# Designing a nanobody against an Enterococcus HNH endonuclease

The target is an HNH endonuclease from Enterococcus, or possibly one domain of it.

Target sequence: MPIDSFYKSKRWIKKKNAILRRYQYECQESKRYGIRVKAEMVHHIYPRKEYPELAFVDWNLLPLTHKKHNMFHDRENDEIIGEGLYWQRKRQKEFERWKKDRESPPPFEI

Starting nanobody (both chains are numbered sequentially): QVQLQESGGGLVQAGGSLRLSCAASGSITSIDSMGWYRQAPGKQREFVAISYLNKISPAGSVKGRFTISRDNAKNTVYLQMNSLEPEDTAVYYCNVLQGDDEYWGQGTQVTVSA

Predicted structure:
Amino acid sequence: MPIDSFYKSKRWIKKKNAILRRYQYECQESKRYGIRVKAEMVHHIYPRKEYPELAFVDWNLLPLTHKKHNMFHDRENDEIIGEGLYWQRKRQKEFERWKKDRESPPPFEI
Amino acid sequence: QVQLQESGGGLVQAGGSLRLSCAASGSITSIDSMGWYRQAPGKQREFVAISYLNKISPAGSVKGRFTISRDNAKNTVYLQMNSLEPEDTAVYYCNVLQGDDEYWGQGTQVTVSA
């Protein structure tokens, strides 16, 4: 697989580091079980491939270990699975609000 | 305010089956996510299966052996466990997400003897 240039971008690295600091570098899935472990990456709850507009949106970004992140993905079918679905449910209100805002035409009869 | 009661645990021989139930009660408004987790002695709690919207997703370690299902009229989630092995011995916990609130059951013991 070629290296995805998005994850090397200065904008992404800056956002990723800000999100990690905001969550005190803790894996959020492990935290659900009372386990404190250092996060290693930032996951897109609603995937960037399907929702590029959400790539930098804070509620869509989740610090994880690589191990937990791998468990959220079906690499064969490029789908969110397992506990990745729990986090999509937890952000469902924000996602549906974003969809409604996207579908509304701008008020250009100013 | 949401209470979860697991049932159906017990002692079973390897190769056997059990069906776990988890009934939600109390201040029920809209339960979109129900799931199962387990914790073996001396180990960390781990994910088993989730039901969210029209999707179900078992953990890889139990795929093909365990099946999650829901009865929305009873606010109840089930875990059908087939081909049980000693490694499946654990306390099984029900988990529910309603709004921003996560709820855990007290757990039900499953013991699989060789």

All structures and changes in binding described here are computed, not measured.

## CDR2 and its surroundings

Binder S57, in CDR2, hydrogen-bonds to the backbone of target G82. Is S57->L predicted to strengthen or weaken binding relative to the template (the best design so far, here the starting nanobody)?

Result: Predicted to weaken it greatly. The variant cannot be placed on the target with confidence. Leucine has no hydroxyl to make the bond, and its bulk may fit poorly against the target's loop.

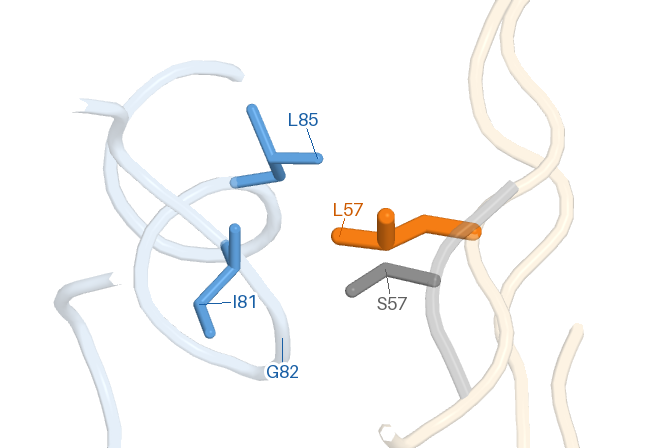
S57->L beside target I81, G82 and L85, with the old side chain grey, the new one orange and target residues blue. Throughout, dashed lines are the polar contacts of just the one model drawn; some don't hold up in repeat predictions, and the text doesn't count them.

Binder Y52, in CDR2, rests against target L85, Q88 and R89, while D100, in CDR3, grazes target K90. Does Y52->D + D100->W impair predicted binding?

Result: Yes, severely, and no reliable pose emerges. Aspartate probably cannot cover the surface that the tyrosine ring does, although the bulky tryptophan may share the blame.

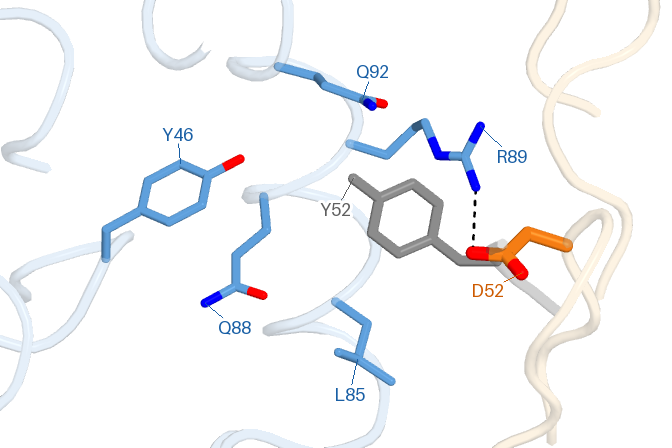
Y52->D with target L85, Q88, R89 and Q92.

In CDR2, binder L53 just reaches target Q92, and S57 bonds to target G82. How does L53->Y + S57->A affect predicted binding?

Result: Unfavourably: binding is expected to suffer, and the placement is uncertain. Even small alanine gives up the serine's hydrogen bond, which suggests that the hydroxyl matters, but the tyrosine's effect cannot be separated out.

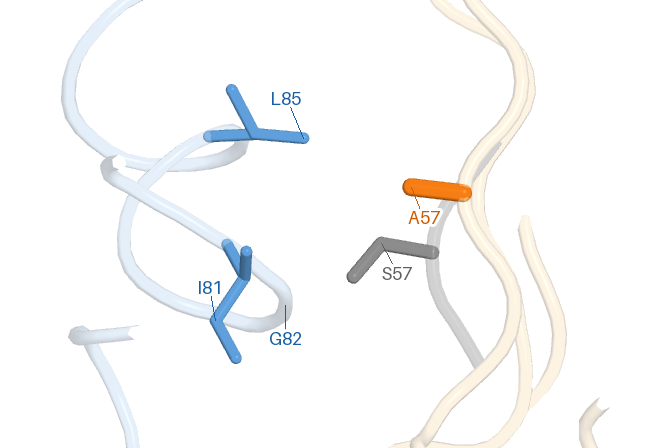
S57->A with target I81, G82 and L85.

## The acidic residues of CDR1 and CDR3

Binder D32, in CDR1, lies against target R89 and forms a salt bridge with it; binder D100 lightly touches target K90. Is D32->Q + D100->E predicted to strengthen or weaken binding?

Result: Predicted to weaken it, leaving no trustworthy pose. Position 100 keeps its charge while position 32 loses it, so the missing salt bridge is the likelier cause, though neither substitution is tested alone.

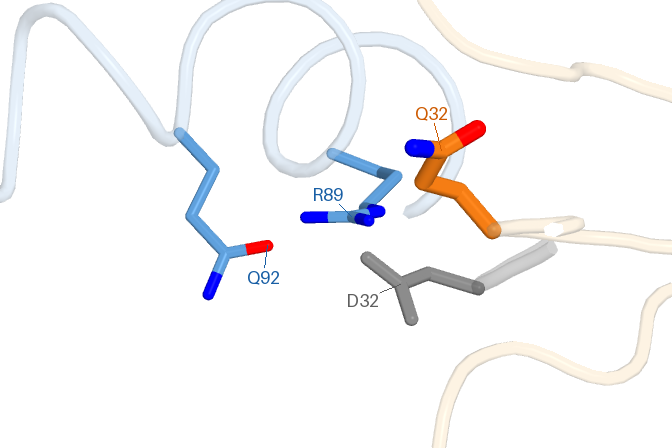
D32->Q with target R89 and Q92.

In CDR3, binder N95 brushes target R32 and Y86. Binder E102 forms a salt bridge with that arginine, and both hydrogen-bonds to and leans on that tyrosine. Is N95->Y + E102->Q expected to impair binding?

Result: Yes, predicted binding falls sharply, and the model finds no dependable arrangement. Glutamine keeps glutamate's shape without its charge, and a ring at 95 may crowd the same spot. Either could be responsible.

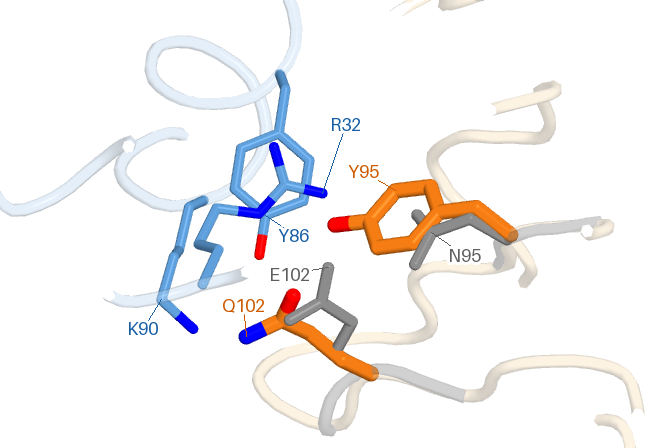
N95->Y + E102->Q, laid onto the template's pose, with target R32, Y86 and K90.

## CDR2 and the edge of the interface

Binder M34, in CDR1, has no lasting contact with the target, and L53 only skims target Q92. What is the predicted effect of M34->A + L53->K?

Result: Favourable: computed binding improves, and this variant becomes the template. A34 still makes no steady contact and K53 still only skims target Q92, so the contacts do not explain the gain, and neither substitution can be singled out.

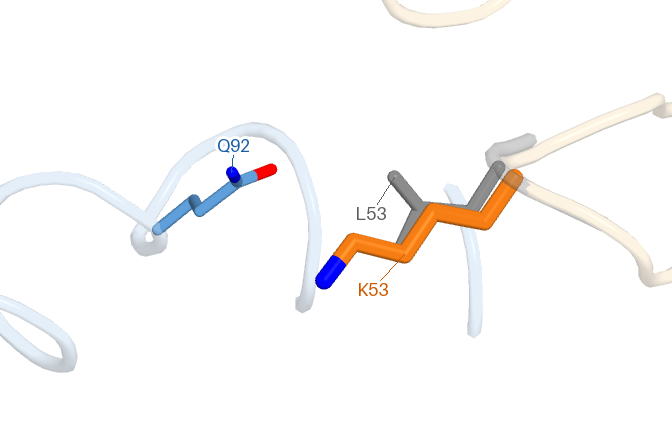
L53->K near target Q92.

Binder N54, in CDR2, makes no consistent contact with the target. Is N54->T predicted to strengthen or weaken binding?

Result: Neither; predicted binding stays about the same, and the template keeps N54. Threonine does not engage the target either, which probably explains the tolerance.

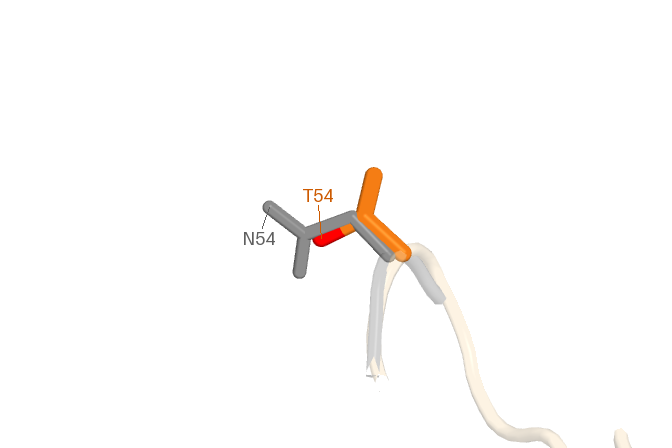
N54->T, with no target residue close enough to be drawn.

In the current template, binder Y52 covers target L85, Q88 and R89 and hydrogen-bonds to target Q92, while S57 holds the backbone of target G82. Does Y52->H + S57->E impair modelled binding?

Result: Yes, it is heavily impaired. H52 keeps only the contact with target R89, whereas E57 still bonds to the G82 backbone and also touches target I81. The reduced coverage at 52 is a plausible cause, but a larger, charged residue at 57 may carry its own cost.

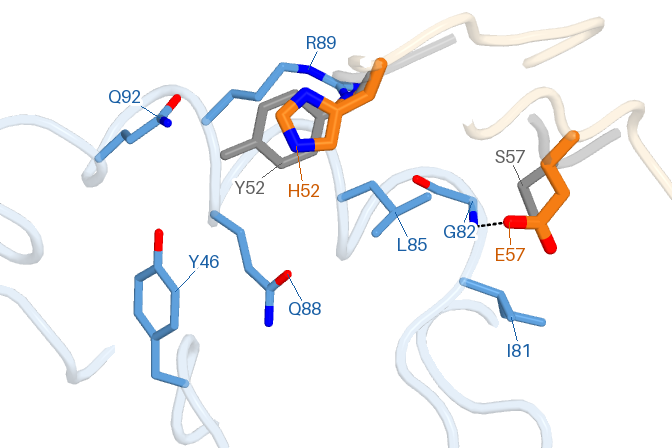
Y52->H + S57->E with target I81, G82, L85, Q88, R89 and Q92.

## Facing the target's arginines and Y86

Binder L97, in CDR3, nestles against target Y86, R89 and K90. How does L97->T affect predicted binding?

Result: The effect is neutral, so L97 stays. Threonine loses target K90 but still touches Y86 and R89, and it adds a hydrogen bond to R89. The polar gain may offset the smaller nonpolar surface.

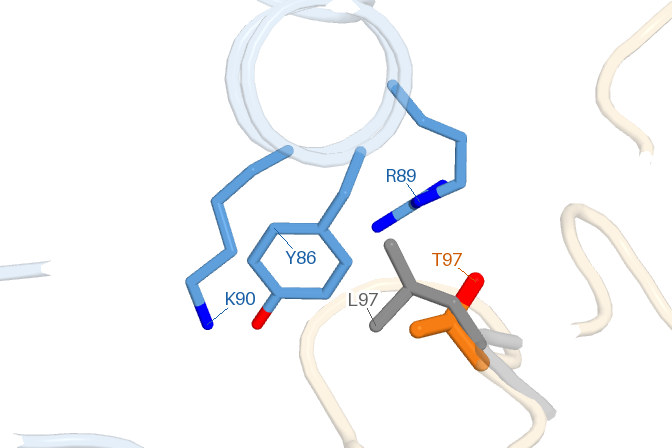
L97->T with target Y86, R89 and K90.

Neither binder S30, in CDR1, nor N54 touches the target steadily. Is S30->R + N54->G predicted to strengthen or weaken binding?

Result: Neither; predicted binding hardly moves, and the template is unchanged. R30 brings a positive charge close to target R89, G54 stays out of contact, and binder N95 gains a hydrogen bond to target R32. Any repulsion seems mild or is offset.

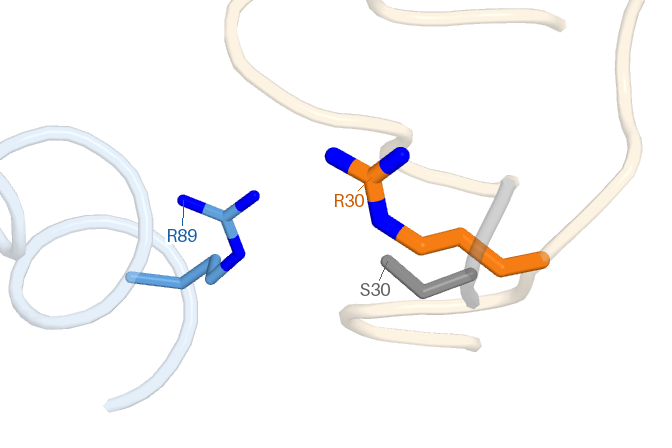
S30->R near target R89.

Binder E102 pairs with target R32 and bonds to the adjacent ring of target Y86 through its hydroxyl. Is E102->M expected to impair binding?

Result: Yes, the predicted loss is large, and the variant has no well-defined pose. This substitution isolates the position. Methionine has similar reach but no charge and little capacity for hydrogen bonding, so the carboxylate is probably what counts.

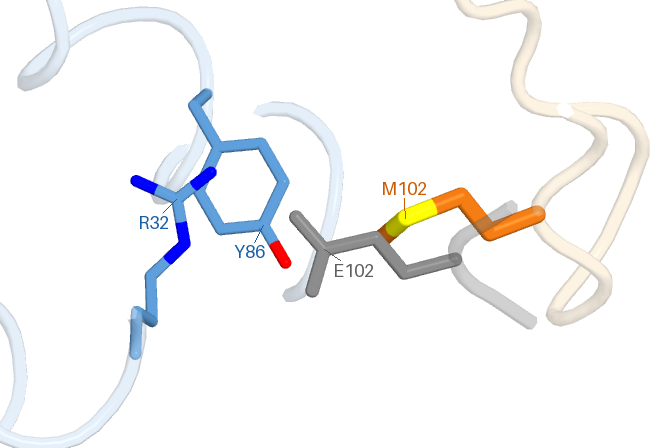
E102->M with target R32 and Y86.

## Along the target surface from G82 to K93

Binder I50, in CDR2, sits against target G82, L85 and Y86, while N54 has no steady partner. What is the predicted effect of I50->N + N54->T?

Result: Favourable: modelled binding improves, and both substitutions enter the template. N50 hydrogen-bonds to target E83 and the backbone of target G82, while T54 remains out of contact. Since N54->T alone is neutral on the same template, the gain probably comes from N50, whose amide can satisfy polar groups that isoleucine cannot.

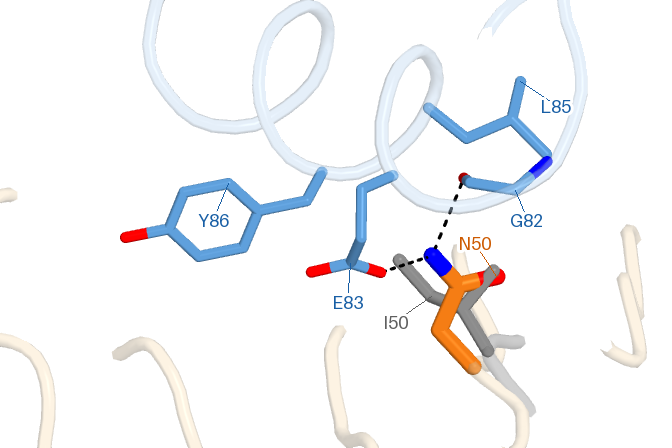
I50->N with target G82, E83, L85 and Y86.

Binder S33, in CDR1, touches target R89, and K55, in CDR2, lies along target L85. Is S33->T + K55->I predicted to strengthen or weaken binding?

Result: Neither; predicted binding is much the same, and the pair is not kept. T33 and I55 touch the same partners as before. Lysine's long hydrocarbon stem may already supply what isoleucine offers to L85.

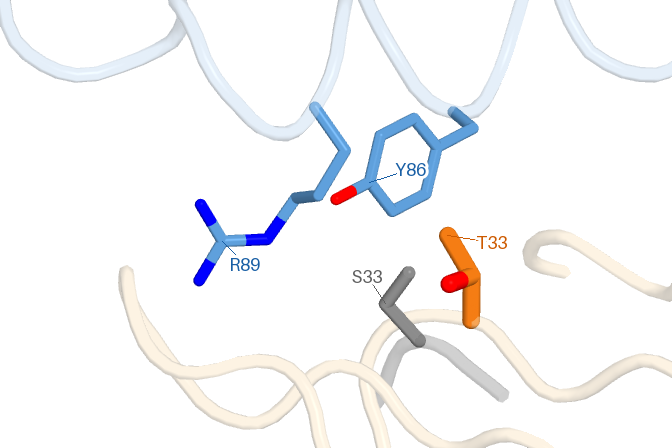
S33->T with target Y86 and R89.

Binder N95 sits at the fringe of target R32 and Y86, where E102 makes its salt bridge and hydrogen bond. Does N95->W + E102->F impair predicted binding?

Result: Yes, drastically. The nanobody adopts a different pose, with W95 against target P52 and F102 against target P52 and F108. Losing the carboxylate may be enough to explain this, as methionine at 102 suggests, but the tryptophan could contribute. The new hydrophobic contacts do not appear to compensate.

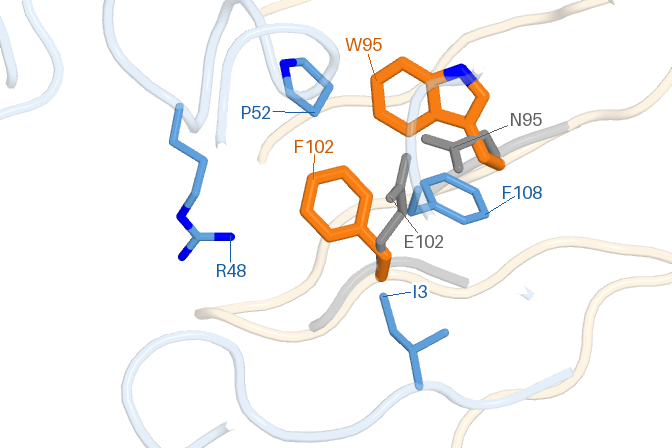
N95->W + E102->F, with the template laid onto the variant's pose, near target I3, R48, P52 and F108.

Binder Y52 now leans on target R89 and hydrogen-bonds to target Q92, and the backbone of binder D100 bonds to target K90. How does Y52->E + D100->Q affect predicted binding?

Result: Unfavourably: computed binding suffers. E52 touches target L85 and R89 but loses the bond to Q92. Q100 keeps its backbone bond and adds one to the backbone of target K90, and binder D32 gains a backbone bond to target R89. These additions may not repay the loss of the tyrosine, though the charge removed at 100 could also matter.

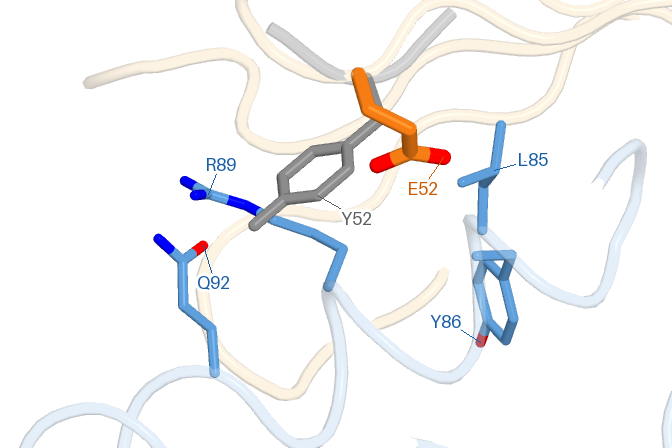
Y52->E with target L85, Y86, R89 and Q92.

Binder S33 rests against target R89. Is S33->V predicted to strengthen or weaken binding?

Result: Predicted to strengthen it greatly, making this variant the template. V33 contacts target Y86 as well as R89. Elsewhere, binder F47 meets target M71, K55 forms a salt bridge with target E79, and N95 hydrogen-bonds to target R32.

Valine probably fills a nonpolar space between the tyrosine ring and the arginine's stem, settling the wider interface. Similarly shaped threonine brings no predicted gain, perhaps because of its hydroxyl, but that variant also carries K55->I.

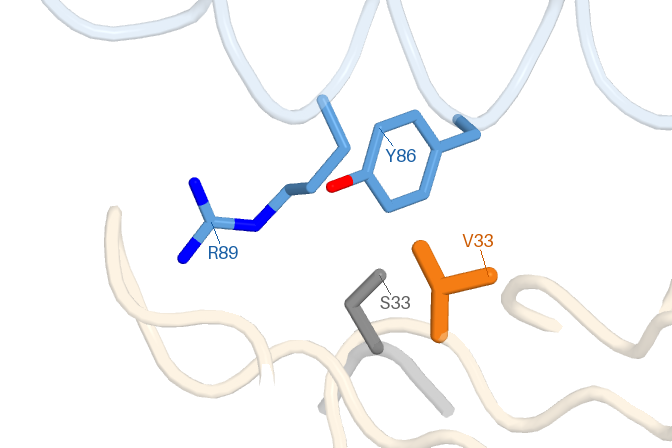
S33->V with target Y86 and R89.

Binder D100 bonds through its backbone to target K90 and now forms a salt bridge with target K93. Is D100->T expected to impair binding?

Result: No; predicted binding is left intact without improving, so D100 stays. T100 loses the salt bridge, keeps the backbone bond and lies against target K90, while binder Y52 regains its bond to target Q92. The salt bridge appears replaceable.

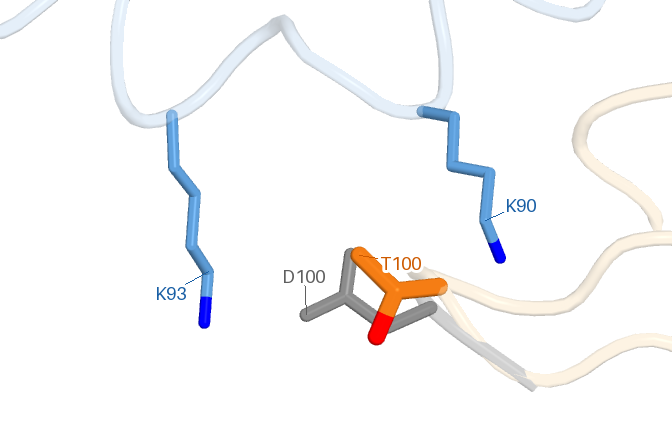
D100->T with target K90 and K93.

## The whole interface

The best design carries S33->V + M34->A + I50->N + L53->K + N54->T. It is predicted to bind far better than the starting nanobody, and its interface is modelled with confidence.

Final sequence: QVQLQESGGGLVQAGGSLRLSCAASGSITSIDVAGWYRQAPGKQREFVANSYKTKISPAGSVKGRFTISRDNAKNTVYLQMNSLEPEDTAVYYCNVLQGDDEYWGQGTQVTVSA

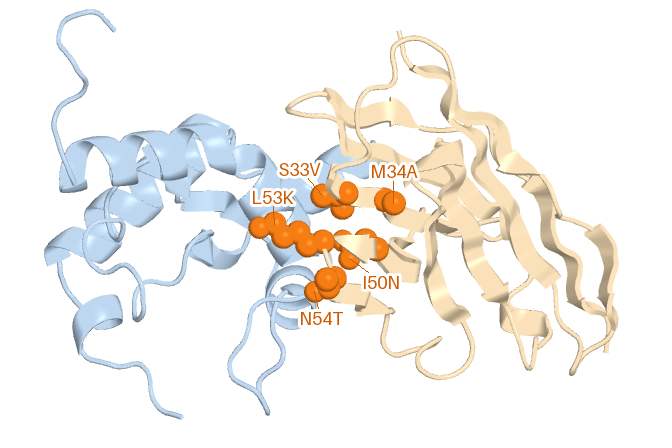
The final complex, with the target pale blue, the binder pale orange and side chains that differ from the start shown as orange spheres.

## What this target wants from a binder

The predictions favour acidic side chains facing the target's arginines. The clearest case is binder E102, against target R32 and Y86. Binder D32, against target R89, is supported only by a paired substitution.

Around target L85, Y86 and R89, they favour nonpolar surface: valine at binder 33, probably tyrosine at 52, and leucine at 97, where threonine also serves. Beside the backbone of target G82, they favour small hydrogen-bonding side chains, namely binder N50 and S57. Binder positions 54 and 100 are more forgiving.

The framework contributes in the model too, although no variant tests it. Binder Y37 bonds to target R32 and E83, F47 covers target M71, G82 and E83, Q44 meets target I35, and Y37, R45 and W104 surround target Y33.

The predictions argue against removing the charge at binder 102 or putting a bulky hydrophobic residue at 57. With less certainty, since these substitutions come only in pairs, they also disfavour replacing Y52, neutralising D32 and placing a large ring at 95.